# Fitting a helical minibinder to acylphosphatase

A phenylalanine juts from a helix of acylphosphatase from Planctomycetota, with one arginine beside it and another about a turn away. This mix of aromatic surface and positive charge is the target site for an 87-residue minibinder. Every structure and binding outcome here comes from computation rather than experiment.

Target sequence: MKQQRIVYFSGTVQGVGFRFTACRAAAGFDVTGCVRNLPDGRVHCLIEGQGDQIDAFLEELERRMRGYIRHTTQQTAPPSGRWESFDVAY

Starting binder: SGINFEELQALVYRVVAAVEERTGRELDSDSVDFIFEAADLYANGGENPRIRRKILAYLRRLERILAAKGIDYLLIAEEVRRLVRAR

The two are predicted to dock like this:
């Protein structure tokens, strides 16, 4: 069942290729959405897809960014259906 | 064959260090993303055509973002090519 996952990453997450890594990881899964840097130093990820695909994407992203992420929060929401790919947002 | 993610990350940090030494300025996150994209393209060739097109489109967007900030992305690209070839 498709859902939207809203994820915030805290830590040494900006200026380390987090957005690059998220986009490359997303290519391996059936997910859409975006990744962006926030002014408060966090990274925001909005992901749409089947829950198991989102989970697999997040597991891979967190594996690649191990050592940079100190805290992660997640929420689930109804999917918007407005995302055709997974890209960096500004 | 190209380089894996761990090798790419190490290469990118070498490029960052070289650029910061030449310019005397700390690179911002958009510059680091530019280096990741350029190094991946140059080292790995963008072997998947669909992925390659997406990389090239994003590089053009990053060039515009960096230029708007007064950042010399051509100098950065030069350092990427130099250090990719030297590996």
């Amino acid at each position: 069942m498709k859902q939207q996952r809203i994820v915030y990453f805290s830590g040494t997450v900006q200026g380390v290729g987090f957005r690059f890594t998220a986009c490359r990881a997303a290519a391996g899964f059936d997910v859409t959405g975006c990744v962006r840097n926030l002014p408060d130093g966090r990274v925001h990820c909005l992901i749409e897809g089947q829950g198991d695909q989102i989970d697999a994407f997040l597991e891979e992203l967190e594996r690649r960014m191990r050592g940079y992420i100190r805290h992660t929060t997640q929420q689930t929401a109804p999917p918007s259906g407005r995302w055709e790919s997974f890209d960096v947002a500004y | 064959s190209g380089i894996n993610f761990e090798e790419l990350q190490a290469l990118v940090y070498r490029v960052v260090a070289a650029v910061e030494e030449r310019t005397g300025r700390e690179l911002d996150s958009d510059s680091v993303d530019f280096i990741f994209e350029a190094a991946d393209l140059y080292a790995n060739g963008g072997e998947n055509p669909r992925i390659r097109r997406k990389i090239l489109a994003y590089l053009r967007r990053l060039e515009r973002i960096l230029a708007a900030k007064g950042i010399d992305y051509l100098l950065i690209a030069e350092e990427v090519r130099r250090l990719v070839r030297a590996r």

At the start, binder helix 2 lies across that phenylalanine, target Phe20, and its neighbors Arg19 and Arg24. Helix 1 reaches target Thr21 and Tyr68, while helix 3 follows the target's tail, Phe86 to Tyr90. Each step makes substitutions in the baseline, the best binder so far.

## The aromatic contacts and the central helix

Step 1 changes tyrosine 13 to valine, phenylalanine 36 to aspartate and tyrosine 58 to valine. Per the model, binding falls far below the baseline. No reliable pose emerges, so the cause must be inferred. Binder Phe36 had covered target Val16, Gly17 and Phe20, a nonpolar patch ill suited to a charge, and neither valine can replace a tyrosine's hydrogen bond.

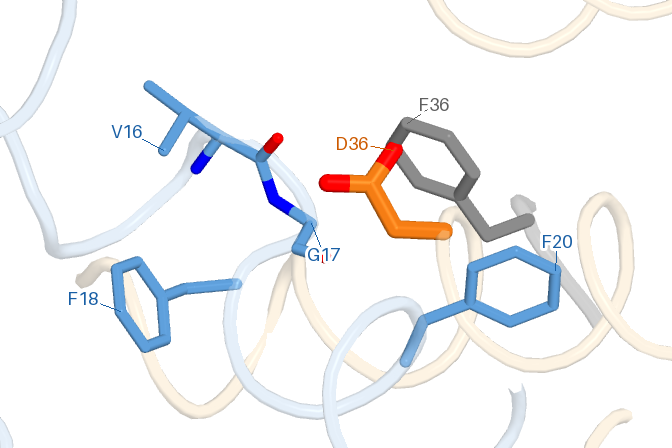
Phenylalanine 36 to aspartate, laid onto the earlier pose, with the old side chain gray, the new one orange, and target Val16, Gly17 and Phe20 blue. Only one of the repeated predictions is pictured each time, with dashes for its possible hydrogen bonds; only those that persist from model to model count as bonds in the text.

Step 2, phenylalanine 5 to valine with tyrosine 13 to isoleucine, is predicted to render the binder less potent. Binder Phe5 rested on target Thr21, whereas valine only grazes target Arg64. Position 13 loses its hydrogen bond to target Tyr68. The shorter side chains probably cannot span the gap from helix 1.

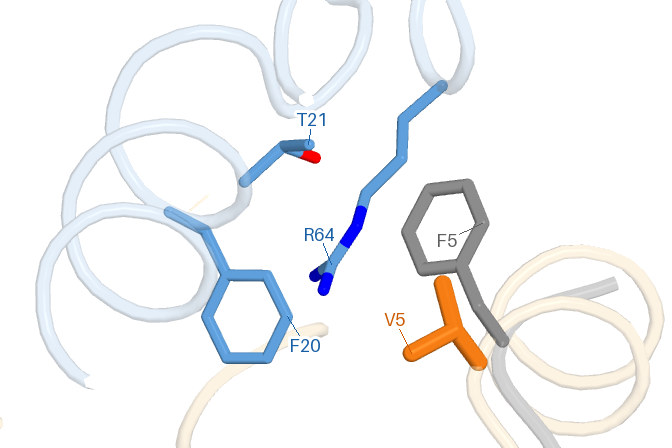
Phenylalanine 5 to valine, beside target Phe20, Thr21 and Arg64.

Step 3 changes aspartate 33 to isoleucine and phenylalanine 36 to tyrosine. In this variant, the binder's computed hold is far weaker. Its placement is uncertain, but isoleucine cannot keep the salt bridge to target Arg19, and tyrosine's hydroxyl may fit poorly against the target loop.

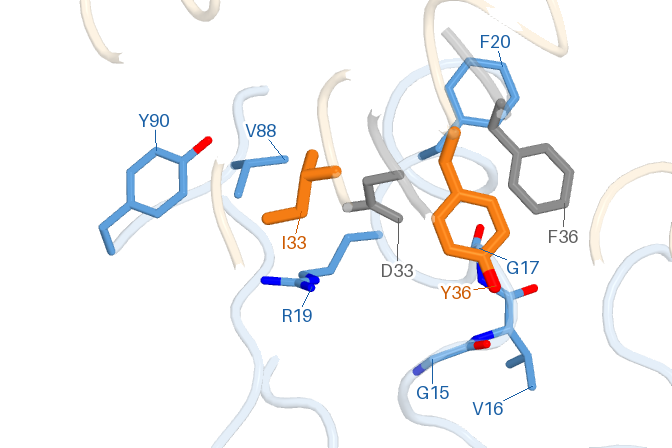
Phenylalanine 36 to tyrosine and aspartate 33 to isoleucine, near target Val16, Arg19 and Phe20.

Step 4 combines aspartate 33 to proline, glutamate 37 to alanine and arginine 61 to leucine. Relative to the baseline, these seem to strongly disfavor the modelled complex. No dependable structure results. The old side chains formed salt bridges with target Arg19 and Arg24 and a hydrogen bond to the backbone of target Val88. Proline may also distort helix 2.

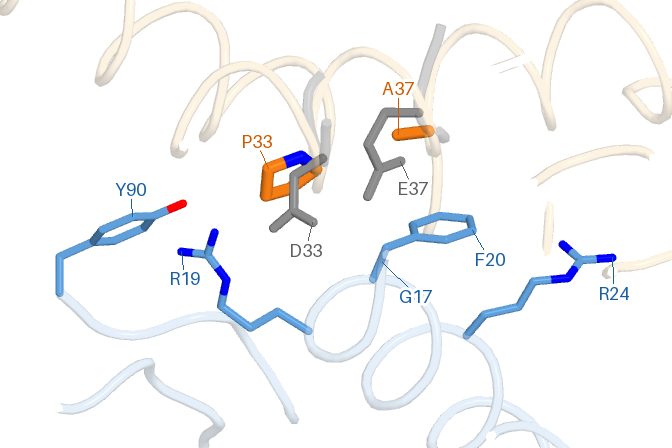
Aspartate 33 to proline and glutamate 37 to alanine, with target Arg19, Phe20 and Arg24.

Step 5 takes phenylalanine 5 to aspartate and phenylalanine 36 to proline. Predicted binding moves sharply downward, and the binder finds no clear position. Removing the rings that lay on target Thr21 and Phe20 plausibly costs much of the nonpolar contact, and proline lacks the backbone hydrogen that a helix relies on.

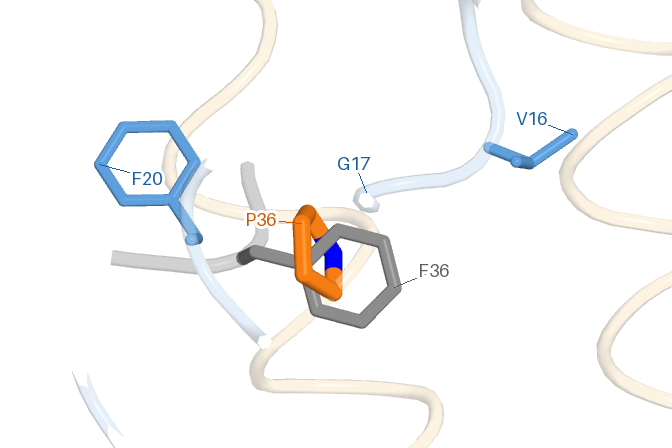
Phenylalanine 36 to proline, facing target Val16, Gly17 and Phe20.

## Around the glycine-rich loop

Step 6, tyrosine 13 to phenylalanine with leucine 74 to arginine, is predicted to make the binder more potent. Position 13 trades its hydrogen bond with target Tyr68 for a light touch on target Val16 and Tyr68. Position 74, on helix 4, has no lasting target contact before or after. The contacts do not explain the gain. Both substitutions enter the baseline.

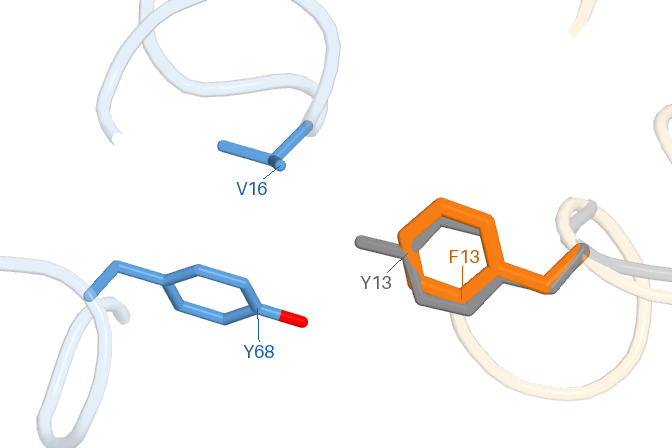
Tyrosine 13 to phenylalanine, near target Val16 and Tyr68.

Step 7 changes serine 29 to aspartate, phenylalanine 36 to threonine and tyrosine 58 to isoleucine. This variant's predicted hold is much weaker, and its pose is unresolved. Binder Ser29, on helix 2, had hydrogen-bonded to target Arg19 and Asn37. Aspartate might suit the arginine, but losing the rings against target Phe20 and Val88 could outweigh that.

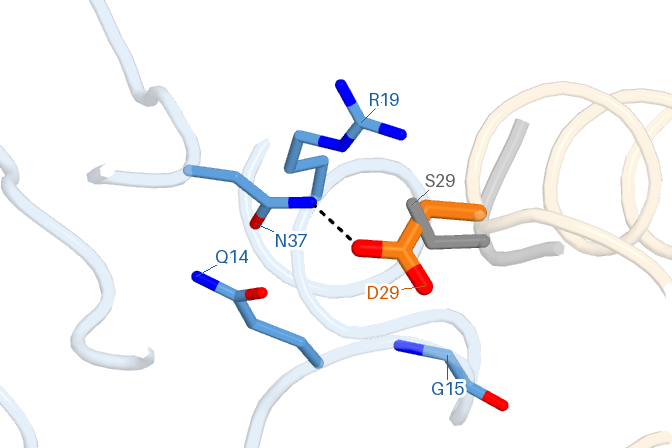
Serine 29 to aspartate, among target Gln14, Gly15, Arg19 and Asn37.

Step 8 pairs serine 29 to asparagine with valine 32 to threonine. Against the baseline, the pair seems to heavily disfavor complex formation in the model. Binder Asn29 rests on target Gln14 and Gly15 instead of bonding to Arg19 and Asn37, while binder Thr32 stays on target Gly15. The pose shifts, and binder Asp33 and Glu37 lose their salt bridges. This corner may have little tolerance for extra bulk or polarity.

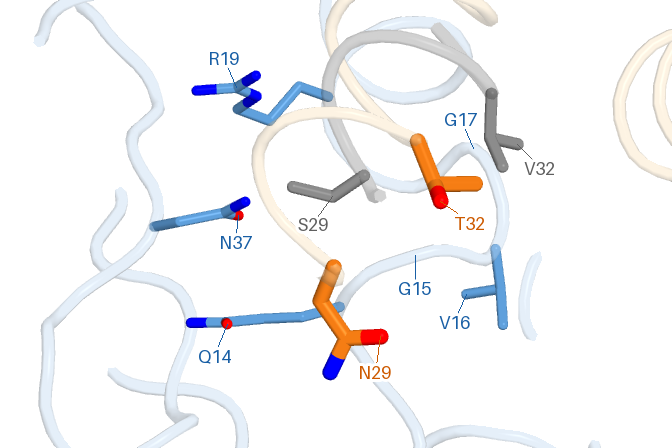
Serine 29 to asparagine and valine 32 to threonine, by target Gln14, Gly15, Arg19 and Asn37.

Step 9 changes leucine 8 to serine, phenylalanine 13 to tryptophan and isoleucine 65 to methionine. Per the model, binding drops steeply. Tryptophan settles on target Val16 and methionine keeps the contact with target Tyr90, but serine no longer reaches target Phe20. Losing that nonpolar cover from helix 1 is a likely cost.

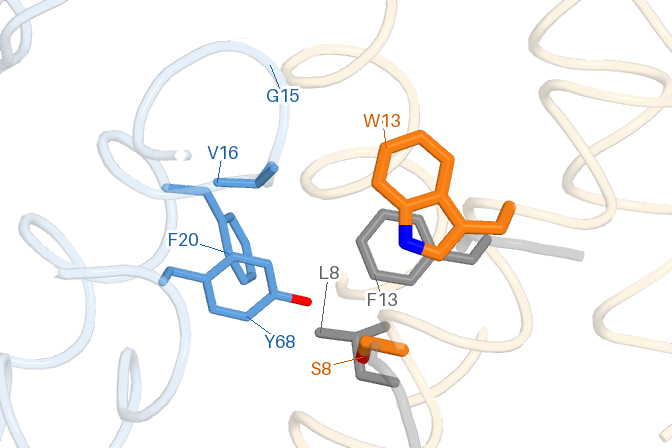
Phenylalanine 13 to tryptophan and leucine 8 to serine, with target Val16, Phe20 and Tyr68.

## The arginines and their flanks

Step 10, aspartate 30 to isoleucine with glutamate 37 to alanine, is expected to render the binder far less potent. These helix 2 acids had paired with target Arg19 and Arg24. Now isoleucine leans on target Tyr90, and alanine keeps only the contact with target Phe20. Binder Ser29 also lets go of target Asn37, suggesting that the surrounding polar network loosens.

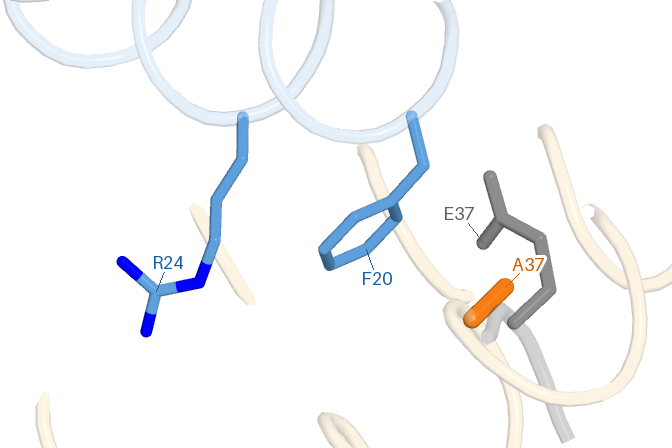
Glutamate 37 to alanine, beside target Phe20 and Arg24.

Step 11 changes phenylalanine 5 to glutamate, lysine 54 to phenylalanine and tyrosine 58 to methionine. Here the modelled grip is far weaker, with no trustworthy pose. Binder Lys54 had bonded to the backbone of target Phe86 and paired with Asp87 next to it. A phenylalanine side chain can do neither, which may help unseat helix 3.

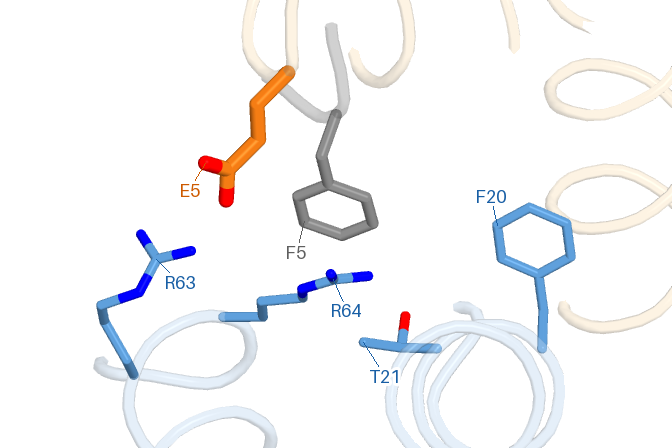
Phenylalanine 5 to glutamate, laid onto the earlier pose near target Thr21, Arg63 and Arg64.

Step 12 takes phenylalanine 5 to tyrosine and phenylalanine 36 to leucine. Relative to the baseline, this is predicted to strongly disfavor complex formation. The binder cannot be placed reliably, although both substitutions look mild. Perhaps leucine cannot match a flat ring against target Gly17 and Phe20, or the new hydroxyl crowds target Thr21 and Arg64.

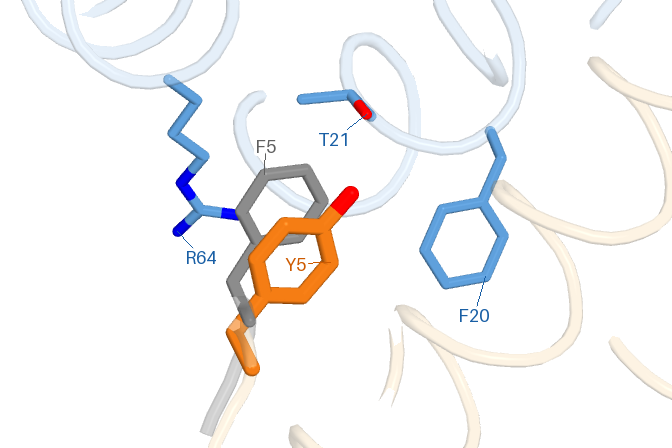
Phenylalanine 5 to tyrosine, laid onto the earlier pose by target Phe20, Thr21 and Arg64.

Step 13 changes phenylalanine 5 to aspartate and arginine 61 to phenylalanine. Computed binding sinks far below the baseline, leaving the pose in doubt. A ring at 61 could conceivably lie on target Tyr90 as arginine did, so suspicion falls more on the short, charged aspartate replacing the ring against target Thr21 and Arg64.

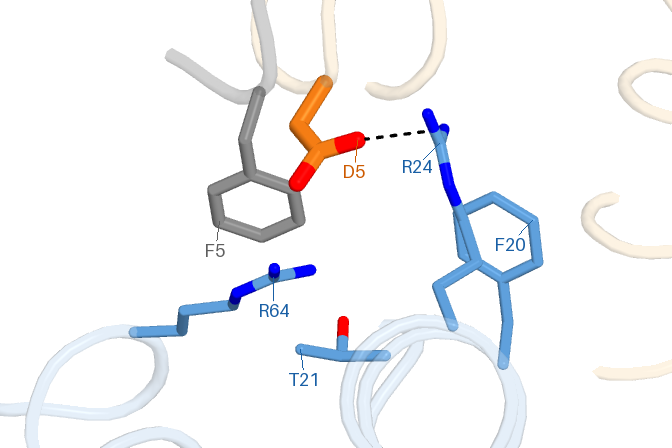
Phenylalanine 5 to aspartate, with target Phe20, Thr21 and Arg64.

Step 14, aspartate 33 to tryptophan with isoleucine 65 to valine, renders the binder more potent in the model. Tryptophan gives up the salt bridge to target Arg19 but spreads across target Arg19, Phe20 and Val88. Valine, on helix 3, only brushes target Tyr90, and binder Ile51 gains contact with target Arg24. Broader packing may repay the lost charge pair, though either substitution could be responsible. Both carry forward.

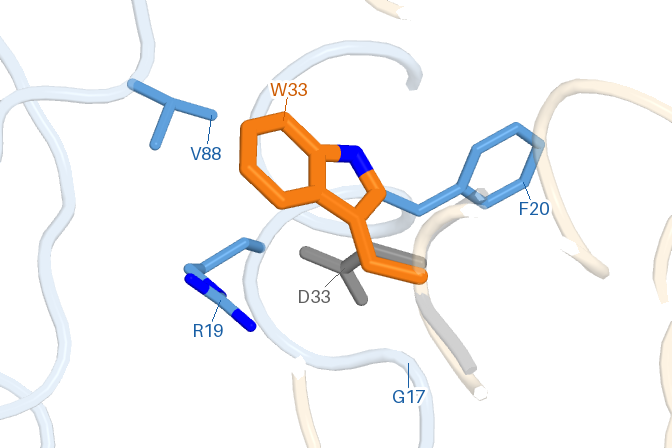
Aspartate 33 to tryptophan, against target Arg19, Phe20 and Val88.

Step 15 changes phenylalanine 5 to tyrosine, aspartate 30 to serine and tryptophan 33 to tyrosine. The variant's expected hold is much weaker, and no convincing arrangement appears. Neither position 30 nor 33 now offers an acid to target Arg19, which may matter alongside the altered ring near target Thr21.

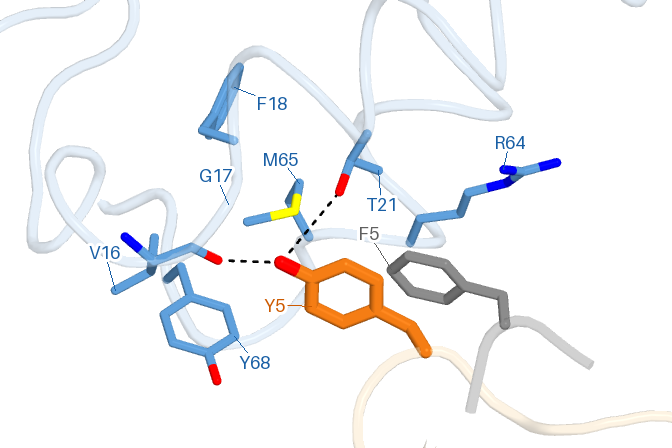
Phenylalanine 5 to tyrosine, among target Thr21, Arg64, Met65 and Tyr68.

## The terminal strand and the rim

Step 16 combines lysine 54 to arginine with tyrosine 58 to arginine. Compared with the baseline, these seem to greatly disfavor the computed complex. Both arginines form salt bridges with target Asp87, but the hydrogen bonds to the backbone of target Phe86 and Val88 disappear, as does packing on Val88. Binder Ile51 and Ile55 also leave target Arg24. Extra charge pairing apparently cannot replace a close fit.

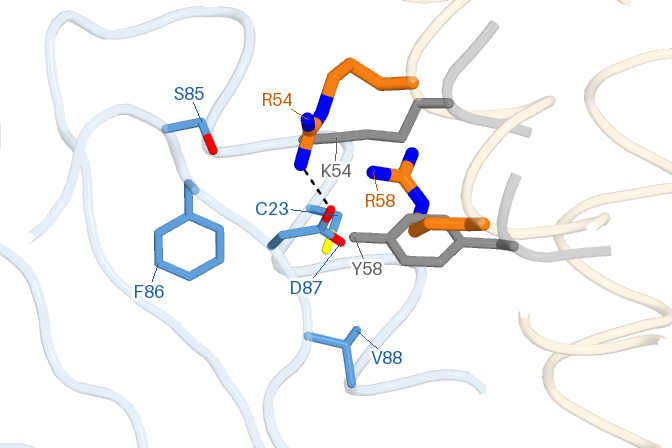
Tyrosine 58 to arginine and lysine 54 to arginine, by target Cys23, Phe86, Asp87 and Val88.

Step 17 changes glutamine 9 to methionine and isoleucine 51 to glutamine. Per the model, binding moves far downward, with no settled pose. Binder Gln9 had only skimmed target Arg64 and Tyr68, while binder Ile51 lay against target Arg24. Polar glutamine may be a poorer partner for that arginine's hydrocarbon stem.

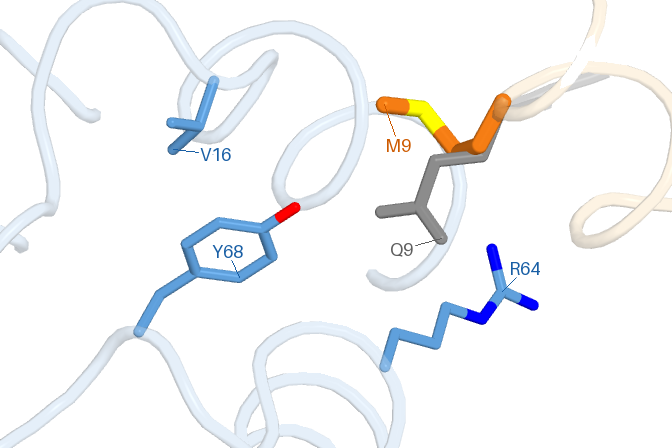
Glutamine 9 to methionine, laid onto the earlier pose near target Val16, Arg64 and Tyr68.

Step 18, phenylalanine 13 to isoleucine with arginine 61 to tyrosine, is predicted to leave the binder about as potent as before. Position 13 loses touch with target Val16, and position 61 drops its hydrogen bond to the backbone of target Val88 while staying on Tyr90. New packing by binder Trp33 and Tyr58 on target Tyr90 may compensate. The baseline stays as it is.

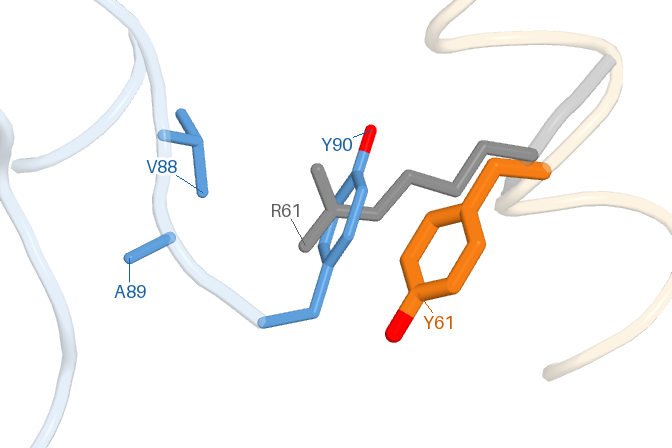
Arginine 61 to tyrosine, alongside target Val88, Ala89 and Tyr90.

## The face of the central helix

Step 19 changes tryptophan 33 to aspartate, glutamate 37 to alanine and tyrosine 42 to leucine. In this variant, the predicted hold is stronger. Binder Asp33 regains its salt bridge with target Arg19 and hydrogen-bonds to the backbone of target Phe20. Alanine stays on Phe20 but surrenders the salt bridge to target Arg24, against which binder Asp40 now packs. Position 42 has no steady target contact either way.

An acid plausibly suits this first turn of the target helix, where backbone amides are free to donate hydrogen bonds, but no substitution can take sole credit. All three are kept.

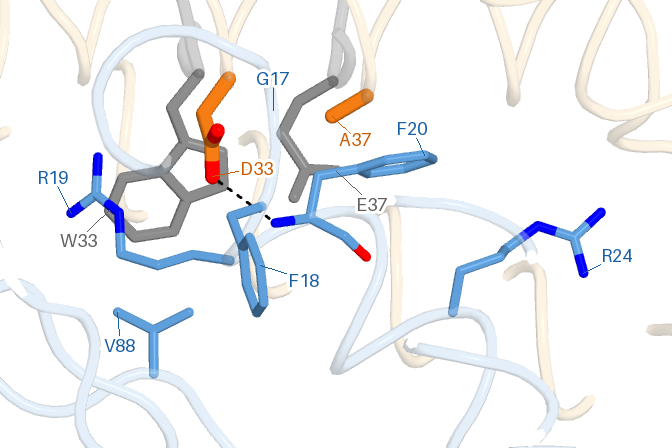
Tryptophan 33 to aspartate and glutamate 37 to alanine, facing target Arg19, Phe20 and Arg24.

## The whole interface

The step 19 design is the best overall, with a confidently modelled interface and predicted binding far better than the start. Its net substitutions are tyrosine 13 to phenylalanine, glutamate 37 to alanine, tyrosine 42 to leucine, isoleucine 65 to valine and leucine 74 to arginine.

Final binder: SGINFEELQALVFRVVAAVEERTGRELDSDSVDFIFAAADLLANGGENPRIRRKILAYLRRLERVLAAKGIDYRLIAEEVRRLVRAR

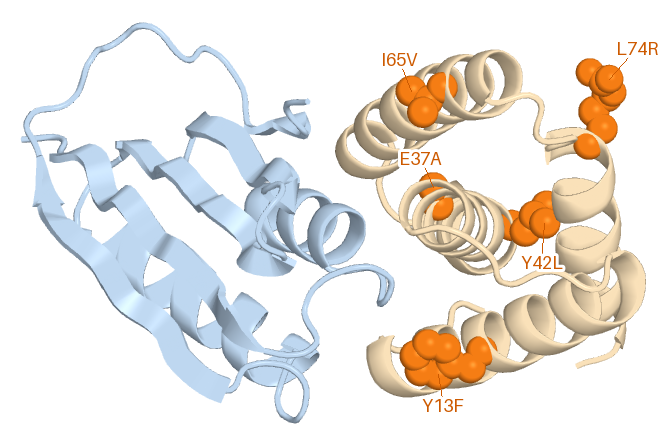
The final complex, with the target pale blue, the binder pale orange and side chains that differ from the start as orange spheres.

Because substitutions always come in groups here, the preferences at each position are inferences. The predictions favor a nonpolar collar around target Phe20, built from binder Leu8, Phe36, Ile55 and Tyr58, with binder Phe5 nearby on target Thr21 and Arg64. Every variant replacing Phe5, Phe36 or Tyr58 fares worse, even with similar side chains.

Around that collar, they favor well-placed polar partners. Binder Ser29, Asp30 and Asp33 serve target Arg19, although tryptophan is also accommodated at 33. Binder Asp40 and the nonpolar Ile51 serve target Arg24, and position 37 can then be a small alanine. Along the target's tail, binder Lys54 supplies both a charge pair and a bond to the backbone, while positions 61 and 65 allow more variety against target Tyr90.

The predictions argue against proline in helix 2, charges in place of the key rings, larger side chains at 29, and polar replacements at 8, 32 or 51. They favor a binder that keeps target Phe20 covered and gives each flanking arginine an acidic partner.